The target was a bacterial DUF2442 domain-containing protein, possibly just one domain of it. Its binding site combined loops with neighboring strands and a helical stretch.

Target sequence: MPGTVISPVEVVQVSRFGIWLAVDTDEHFLDYKYFPWFRKAAIDEICEVEMLIPGHFFWPKLDIDLDIDCILNPGSYPLIST

Starting antibody Fv: VH: QVQLQESGPGLVKPSETLSLTCTVSGGSTSSSSNILGWIRQPPGKGLEWIGSIYYRRITVYNPSLKSRVTISVDTSKNQFSLKMNSMTAADTAVYYCARTDYRIIRRPGYEVYLYFDYWGQGTLVTVSS VL: QSALTQPPSVSGAPGQRVAISCTGSSANIGSGSSFHWYQQLPRTAPKLLIYGSNNRPSGVPDRFSGSQSGTSASLVITGLQPEDEADYFCQSYINREYASVFGTGTKVTVL

The two are predicted to dock like this:
Amino acid sequence: MPGTVISPVEVVQVSRFGIWLAVDTDEHFLDYKYFPWFRKAAIDEICEVEMLIPGHFFWPKLDIDLDIDCILNPGSYPLIST
Amino acid sequence: QVQLQESGPGLVKPSETLSLTCTVSGGSTSSSSNILGWIRQPPGKGLEWIGSIYYRRITVYNPSLKSRVTISVDTSKNQFSLKMNSMTAADTAVYYCARTDYRIIRRPGYEVYLYFDYWGQGTLVTVSS
Amino acid sequence: QSALTQPPSVSGAPGQRVAISCTGSSANIGSGSSFHWYQQLPRTAPKLLIYGSNNRPSGVPDRFSGSQSGTSASLVITGLQPEDEADYFCQSYINREYASVFGTGTKVTVL
């Protein structure tokens, strides 16, 4: 990305309790308790993620939209789709 | 109703750092209220996007300015800041902050609307010795 | 990166139709980008006029409309009024670069 500070989004780890998402220099844990759609998904579906705008993430094979606020504070912010 | 107000010095000496703030009031809980852009307009010229901060944490800058620009937020005051180093006469402009709204239209091949729905009144910054 | 291209000026008499073009490059117009329009009255901040090619925010008269085809967009003002004399800017979001880019601006003169 020319001239920006945004790093690409990437799923860096899948565990039995949730997934780890890297955004810029930070990693965020998406607990299956709050994001249950990932629990039964195939690893290639989970790992295919796009950033549509900075902070809004889309999994095309799962049809999941999440924003960074929902990821950071899942109990405090209702899931917001576009 | 959303209101934005820029504040900072109107005069900056060459080579010094510009520091502006934008105070946002009347913000909502919608996702659009989490994104703020800085735009400038040299006198008699067009609009130039400087950069934006998304969700109070993720910054993107105009490539032509990125080496000199920092956008940040004070979460306790709902206050956004723009710093621009190494100011020159070419940086003389009205500086605006603007709230950003976005929509993702799900079609074959996603369409993203991203636009500036509310603007501050702007503050003139003159770079002169 | 590059500004979107607009004509420097257009003019019309009251009641007439004027159109303002806005052209980007195919390299910048990927899937998921659209065009937005702003009106800037003298000595004021820009105001959102049209978003997503042809959506009007509340309070914008229906004589303002937009359209998009390929890498180009158009703003049309029908029934031109004296208060429409202003500068008009298009803007797009370049999803490949996560960047916003404005057009060069068009001054509308009401004769």

Everything said here about binding comes from computed structures and outcomes, not measurements. Numbering runs sequentially along each chain. Antibody residues are labeled heavy-chain or light-chain, and unlabeled residues belong to the target. Each trial was compared with the reference, the best design up to then.

## Trial 1

Light-chain N95T and E97N changed two CDR-L3 residues with no steady target contact. Predicted affinity decreased. Light-chain Thr95 only grazed Leu52 and the pose shifted, with heavy-chain contacts to Ile68 and Pro54 lost, perhaps explaining the decline.

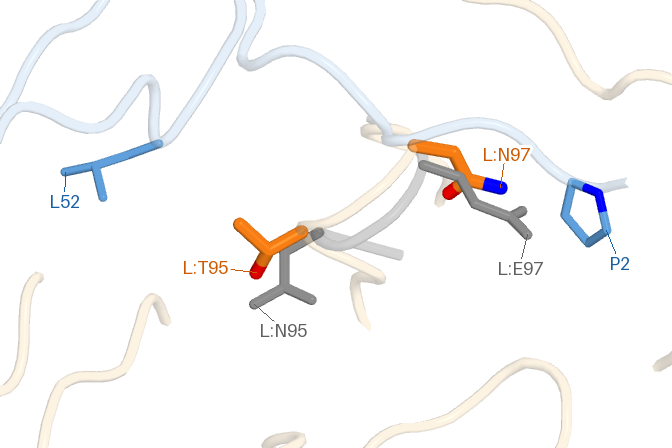
Light-chain N95T and E97N near Pro2 and Leu52, with old side chains gray, new ones orange and target residues blue. These views use one predicted model apiece and draw its polar contacts as dashes; only those that persist from model to model count as bonds in the text.

## Trial 2

Heavy-chain L36W enlarged a residue away from the interface, while V60S replaced one resting on Pro54. The pair was predicted to impair binding severely. The pose moved, and heavy-chain Tyr55 lost Gly55 and Asp67. Bulky tryptophan may have disturbed the antibody's own packing.

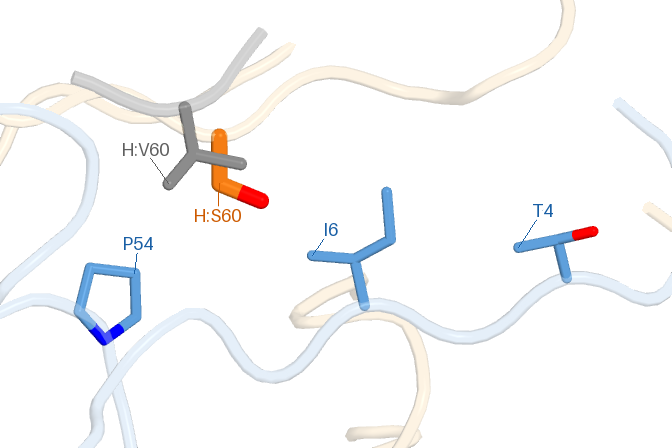
Heavy-chain V60S with Thr4, Ile6 and Pro54.

## Trial 3

Heavy-chain I58S and L114A shortened side chains that lay against Pro54 and Ile53, respectively. This was predicted to be harmful. The serine hardly reached Pro54 and the alanine made no lasting contact, probably leaving this hydrophobic loop less well covered.

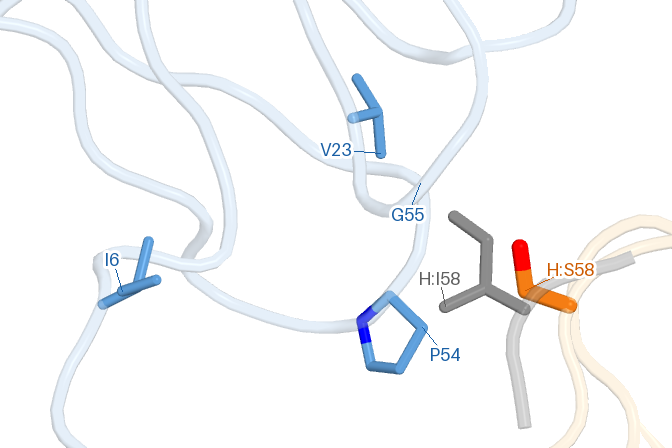
Heavy-chain I58S with Ile6, Val23, Pro54 and Gly55.

## Trial 4

Heavy-chain N34Y replaced a hydrogen-bond partner of Asp69, and light-chain Y93F removed the hydroxyl from a ring touching Ile53. Predicted affinity fell sharply. The phenylalanine kept Ile53, but the Asp69 bond vanished, along with heavy-chain Arg57's contacts to Ile68 and Leu72. Losses along the helix seemed the likelier cause.

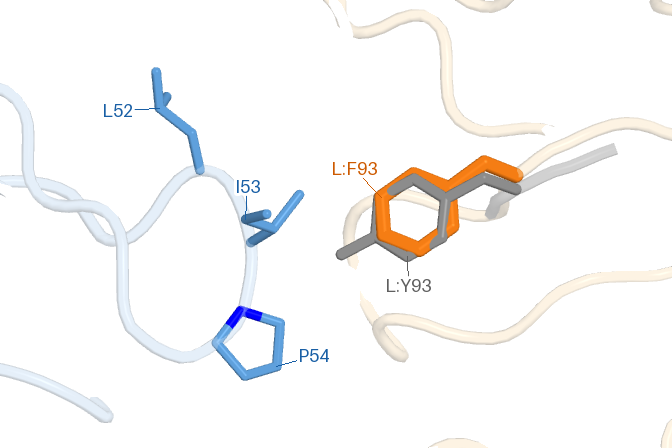
Light-chain Y93F with Leu52, Ile53 and Pro54.

## Trial 5

Heavy-chain R56G accompanied light-chain N95T, and neither original residue steadily touched the target. The variant was superior by the score and became the reference. Light-chain Thr95, light-chain Tyr98 and heavy-chain Val112 all now settled against Leu52, plausibly burying more hydrophobic surface. The glycine touched nothing but may have eased the CDR-H2 turn. Given trial 1, threonine could not take sole credit.

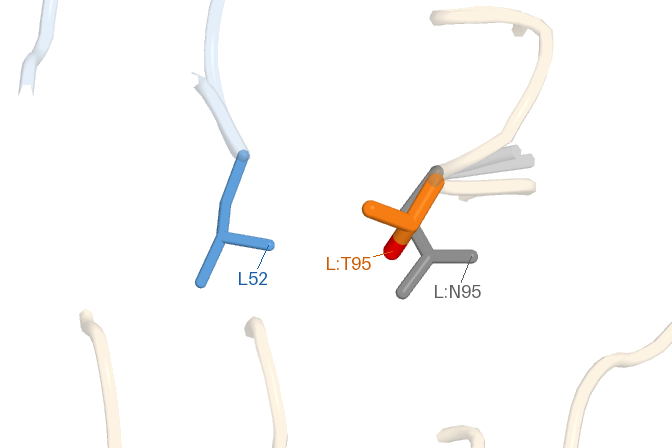
Light-chain N95T beside Leu52.

## Trial 6

Heavy-chain I35A trimmed a residue that brushed Ile53, and light-chain E97H replaced one that skimmed Gly3 and Thr4. The combination was predicted to be harmless, without gain, so the reference stayed. Neither replacement held a contact, suggesting those glancing touches mattered little.

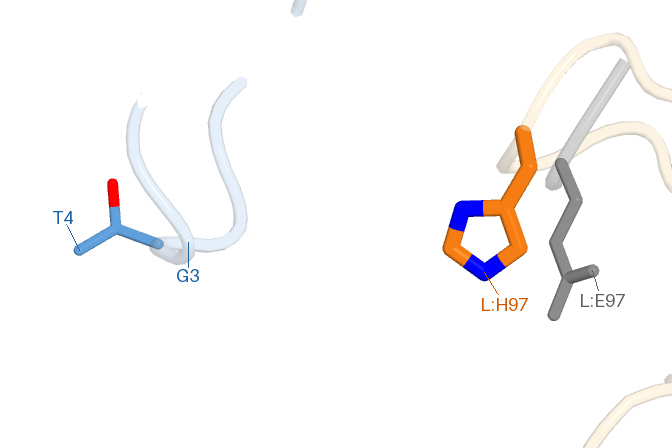
Light-chain E97H with Gly3 and Thr4.

## Trial 7

Heavy-chain Y102Q and R106S altered CDR-H3. The tyrosine had touched Ile53 and His56, hydrogen-bonding to the latter, while the arginine had lain on Phe58 and formed salt bridges with Asp63 and Asp65. The mutations were predicted to destabilize the complex. Glutamine retained only Ile53 and serine nothing, so either loss could have been responsible.

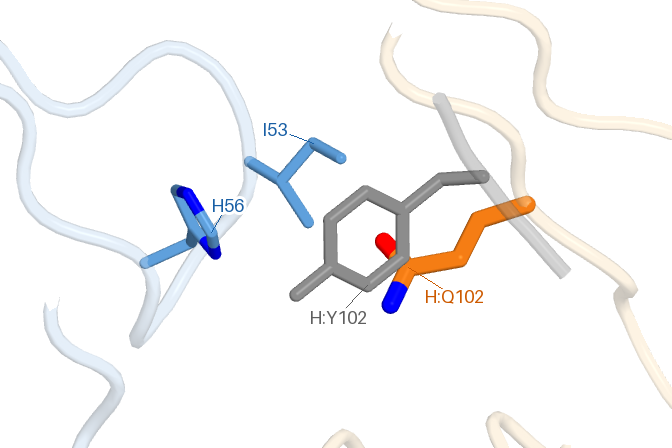
Heavy-chain Y102Q with Ile53 and His56.

## Trial 8

Heavy-chain Y54L replaced a ring covering Ile53 and Pro54, and I58L reshaped another Pro54 contact. The variant was far inferior by the score. Its placement was too uncertain for contacts to be read, though losing the ring was chemically the bigger change.

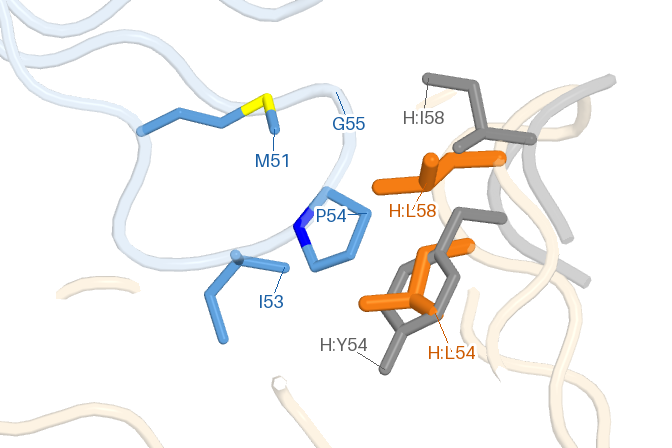
Heavy-chain Y54L and I58L, overlaid on the earlier pose, with Met51, Ile53, Pro54 and Gly55.

## Trial 9

Heavy-chain Y102Q again replaced the partner of Ile53 and His56. Light-chain Y98W enlarged a ring that touched Met51, Leu52 and Pro54 and hydrogen-bonded to Met51's backbone. Together they were predicted to impair binding. Tryptophan kept that bond but traded Leu52 for Ile53, while glutamine again left His56, a likely cost.

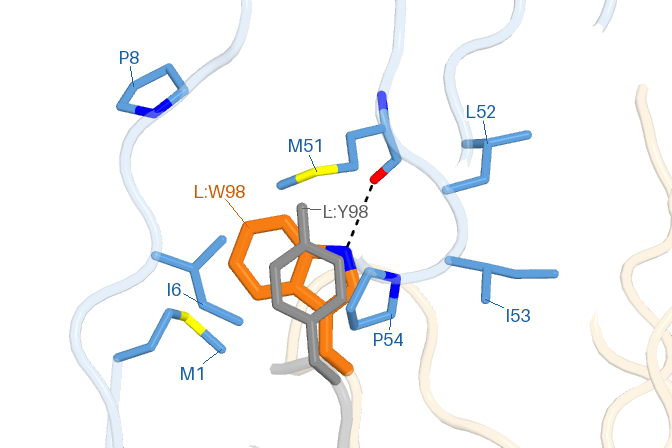
Light-chain Y98W with Met51, Leu52, Ile53 and Pro54.

## Trial 10

Light-chain E97W and Y98W put tryptophans at the faint Gly3 and Thr4 contact and the site facing Met51, Leu52 and Pro54. Predicted affinity dropped. The first reached Pro2 and Val5, and the second again exchanged Leu52 for Ile53. Added contact at the target's N-terminus apparently offered too little in return.

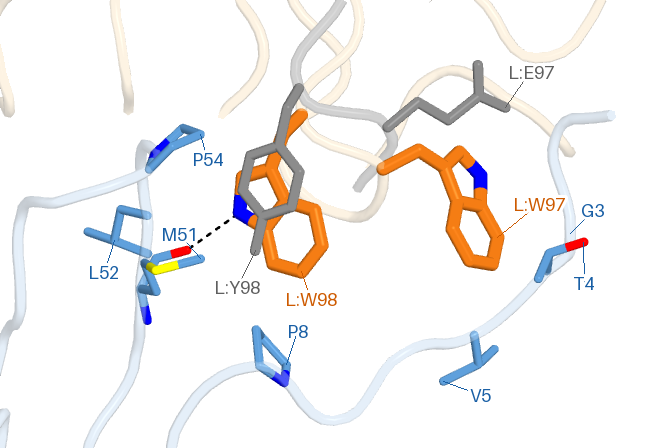
Light-chain E97W and Y98W with Gly3, Thr4, Val5, Met51, Leu52 and Pro54.

## Trial 11

Heavy-chain V60N made a Pro54 contact polar, and light-chain Y98F removed the hydroxyl from the tyrosine bonded to Met51's backbone. The pair was predicted to be harmful. Phenylalanine still covered the loop but could not hydrogen-bond, and asparagine scarcely met Pro54. Either could have contributed.

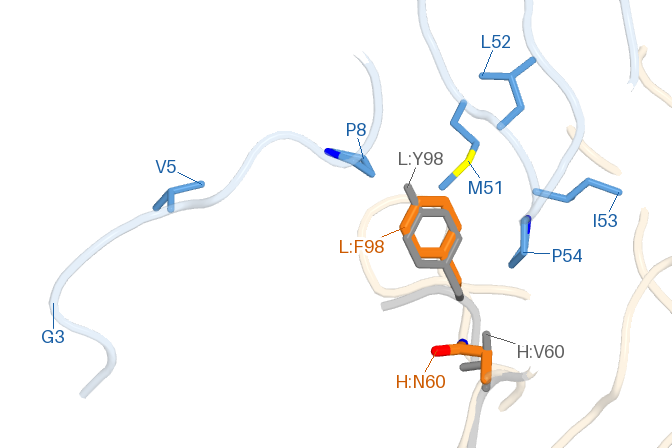
Light-chain Y98F and heavy-chain V60N with Met51, Leu52, Ile53 and Pro54.

## Trial 12

Heavy-chain S31T changed a noncontacting residue, while Y110K replaced a ring lying on Phe58 and Pro60. The result was inferior by the score. Lysine formed a salt bridge with Glu50 and touched Leu52 and Phe58, but CDR-H2 lost contacts with Pro54, Asp67 and Ile68, possibly outweighing the new charge pair.

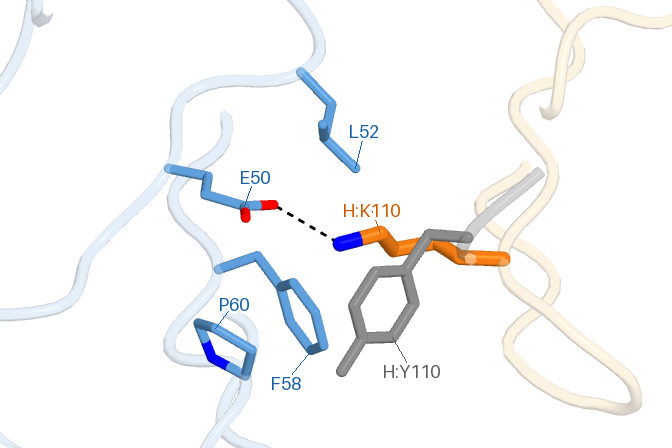
Heavy-chain Y110K with Glu50, Leu52, Phe58 and Pro60.

## Trial 13

Heavy-chain Y55N replaced a ring spanning Gly55, Asp67, Ile68 and Asp69, and Y102M replaced the hydrogen-bond partner of His56. These were predicted to destabilize the complex. Asparagine bonded to His56 and Asp69 and kept Ile68, while methionine touched Ile53 and His56 without bonding. The new polar contacts apparently could not substitute for the lost rings.

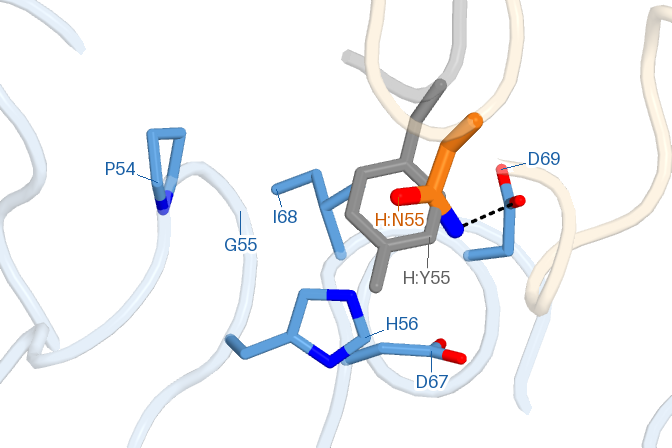
Heavy-chain Y55N with Gly55, His56, Asp67, Ile68 and Asp69.

## Trial 14

Heavy-chain Y54E put a charge where the ring met Ile53 and Pro54, and light-chain R96L replaced a marginal contact with Gly3 and Thr4. Predicted affinity plunged, and no reliable pose emerged. Echoing trial 8, this suggested that the hydrophobic loop needed the aromatic ring.

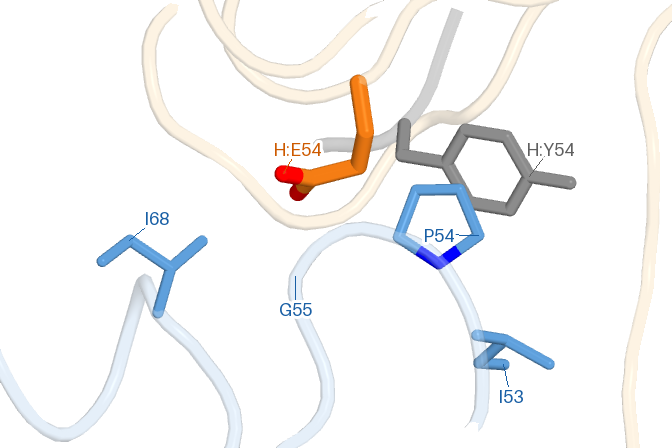
Heavy-chain Y54E with Ile53, Pro54, Gly55 and Ile68.

## Trial 15

Heavy-chain I58L revisited a Pro54 contact, and Y110E replaced the ring on Phe58 and Pro60. The pair was predicted to improve binding and became the reference. Leucine kept Pro54, glutamate touched Leu52, and heavy-chain Ile104 gained Ile53. Yet the glutamate sat near like-charged Glu50, and heavy-chain Arg106 lost its bridge to Asp63, so the contacts did not readily explain the gain.

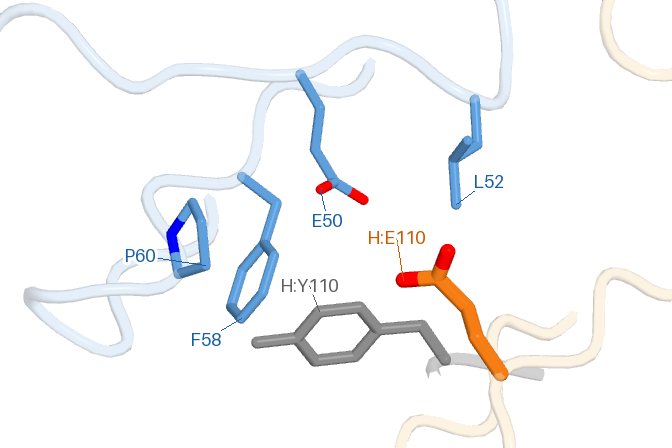
Heavy-chain Y110E with Glu50, Leu52, Phe58 and Pro60.

## Trial 16

Heavy-chain L36W again enlarged the noncontacting leucine, while E110R reversed the charge beside Glu50 and Leu52. Predicted affinity decreased. Arginine bridged to Asp63 and Asp65, but the pose shifted and heavy-chain Tyr102 left His56. The similar displacement in trial 2 cast suspicion on the tryptophan.

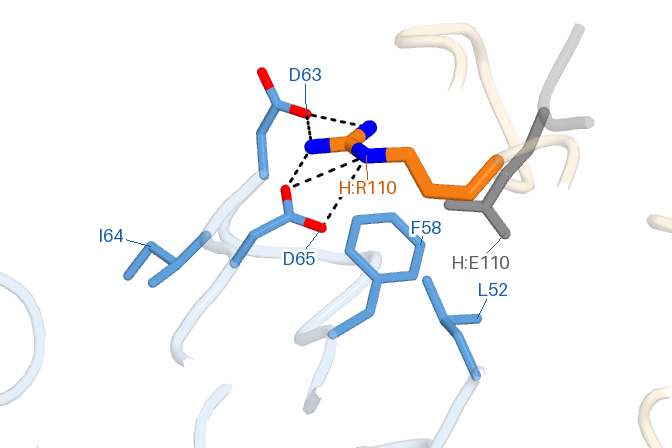
Heavy-chain E110R with Leu52, Phe58, Asp63 and Asp65, the old binder overlaid on the new pose.

## Trial 17

Heavy-chain V60S replaced a valine now resting on Ile6, and E110R again replaced the glutamate near Glu50 and Leu52. Predicted affinity was essentially unchanged, and the reference stood. Arginine made both aspartate bridges and touched Leu52 and Phe58, while serine only brushed Pro54. Losing CDR-H3 contacts with Ile53 may have offset the bridges.

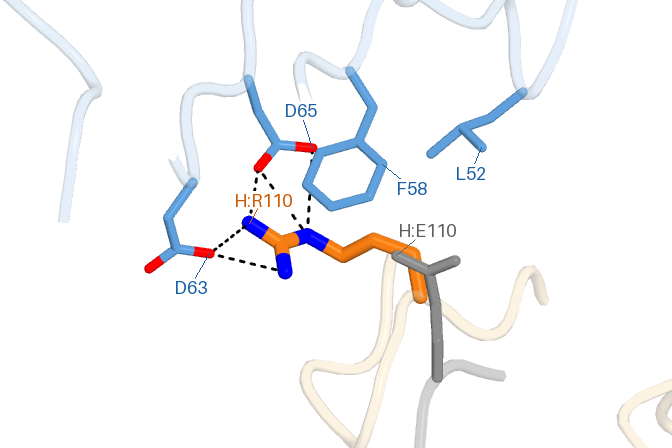
Heavy-chain E110R with Leu52, Phe58, Asp63 and Asp65, the old binder superimposed on the new pose.

## What the target wants

The best design came from trial 15 and carried heavy-chain R56G, I58L and Y110E with light-chain N95T. It was far superior to the start by the score, with a confidently modelled interface.

Final sequences: VH: QVQLQESGPGLVKPSETLSLTCTVSGGSTSSSSNILGWIRQPPGKGLEWIGSIYYGRLTVYNPSLKSRVTISVDTSKNQFSLKMNSMTAADTAVYYCARTDYRIIRRPGEEVYLYFDYWGQGTLVTVSS VL: QSALTQPPSVSGAPGQRVAISCTGSSANIGSGSSFHWYQQLPRTAPKLLIYGSNNRPSGVPDRFSGSQSGTSASLVITGLQPEDEADYFCQSYITREYASVFGTGTKVTVL

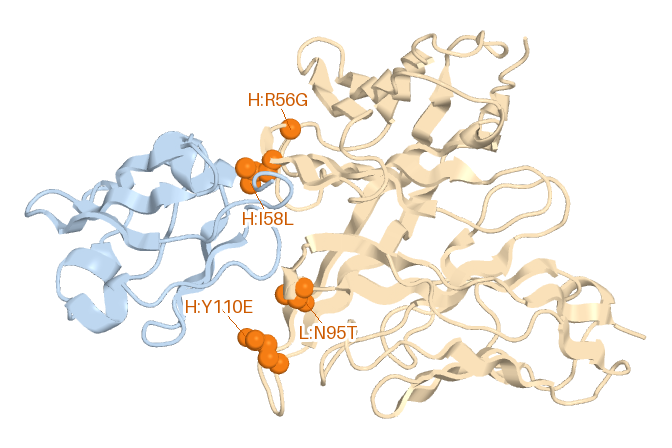
The final complex, with the target pale blue, the binder pale orange and side chains differing from the start as orange spheres.

Since mutations came in pairs, individual assignments remained inferences. The predictions favored hydrophobic cover over Leu52, Ile53 and Pro54, supplied by heavy-chain Tyr54, Leu58, Ile104, Val112 and Leu114 and light-chain Tyr93 and Thr95. They also favored tyrosines that both packed and hydrogen-bonded: heavy-chain Tyr102 at His56 and light-chain Tyr98 at Met51's backbone. Heavy-chain Tyr55 and Arg57 held the helix around Ile68, and heavy-chain Arg106 paired with Asp65.

The predictions argued against replacing those tyrosines, especially heavy-chain Tyr54, against broadly trimming the hydrophobic cover, and against tryptophan at heavy-chain position 36. Extra salt bridges from heavy-chain position 110 brought no net predicted gain. The favored designs kept the central loop closely covered and its hydrogen bonds intact.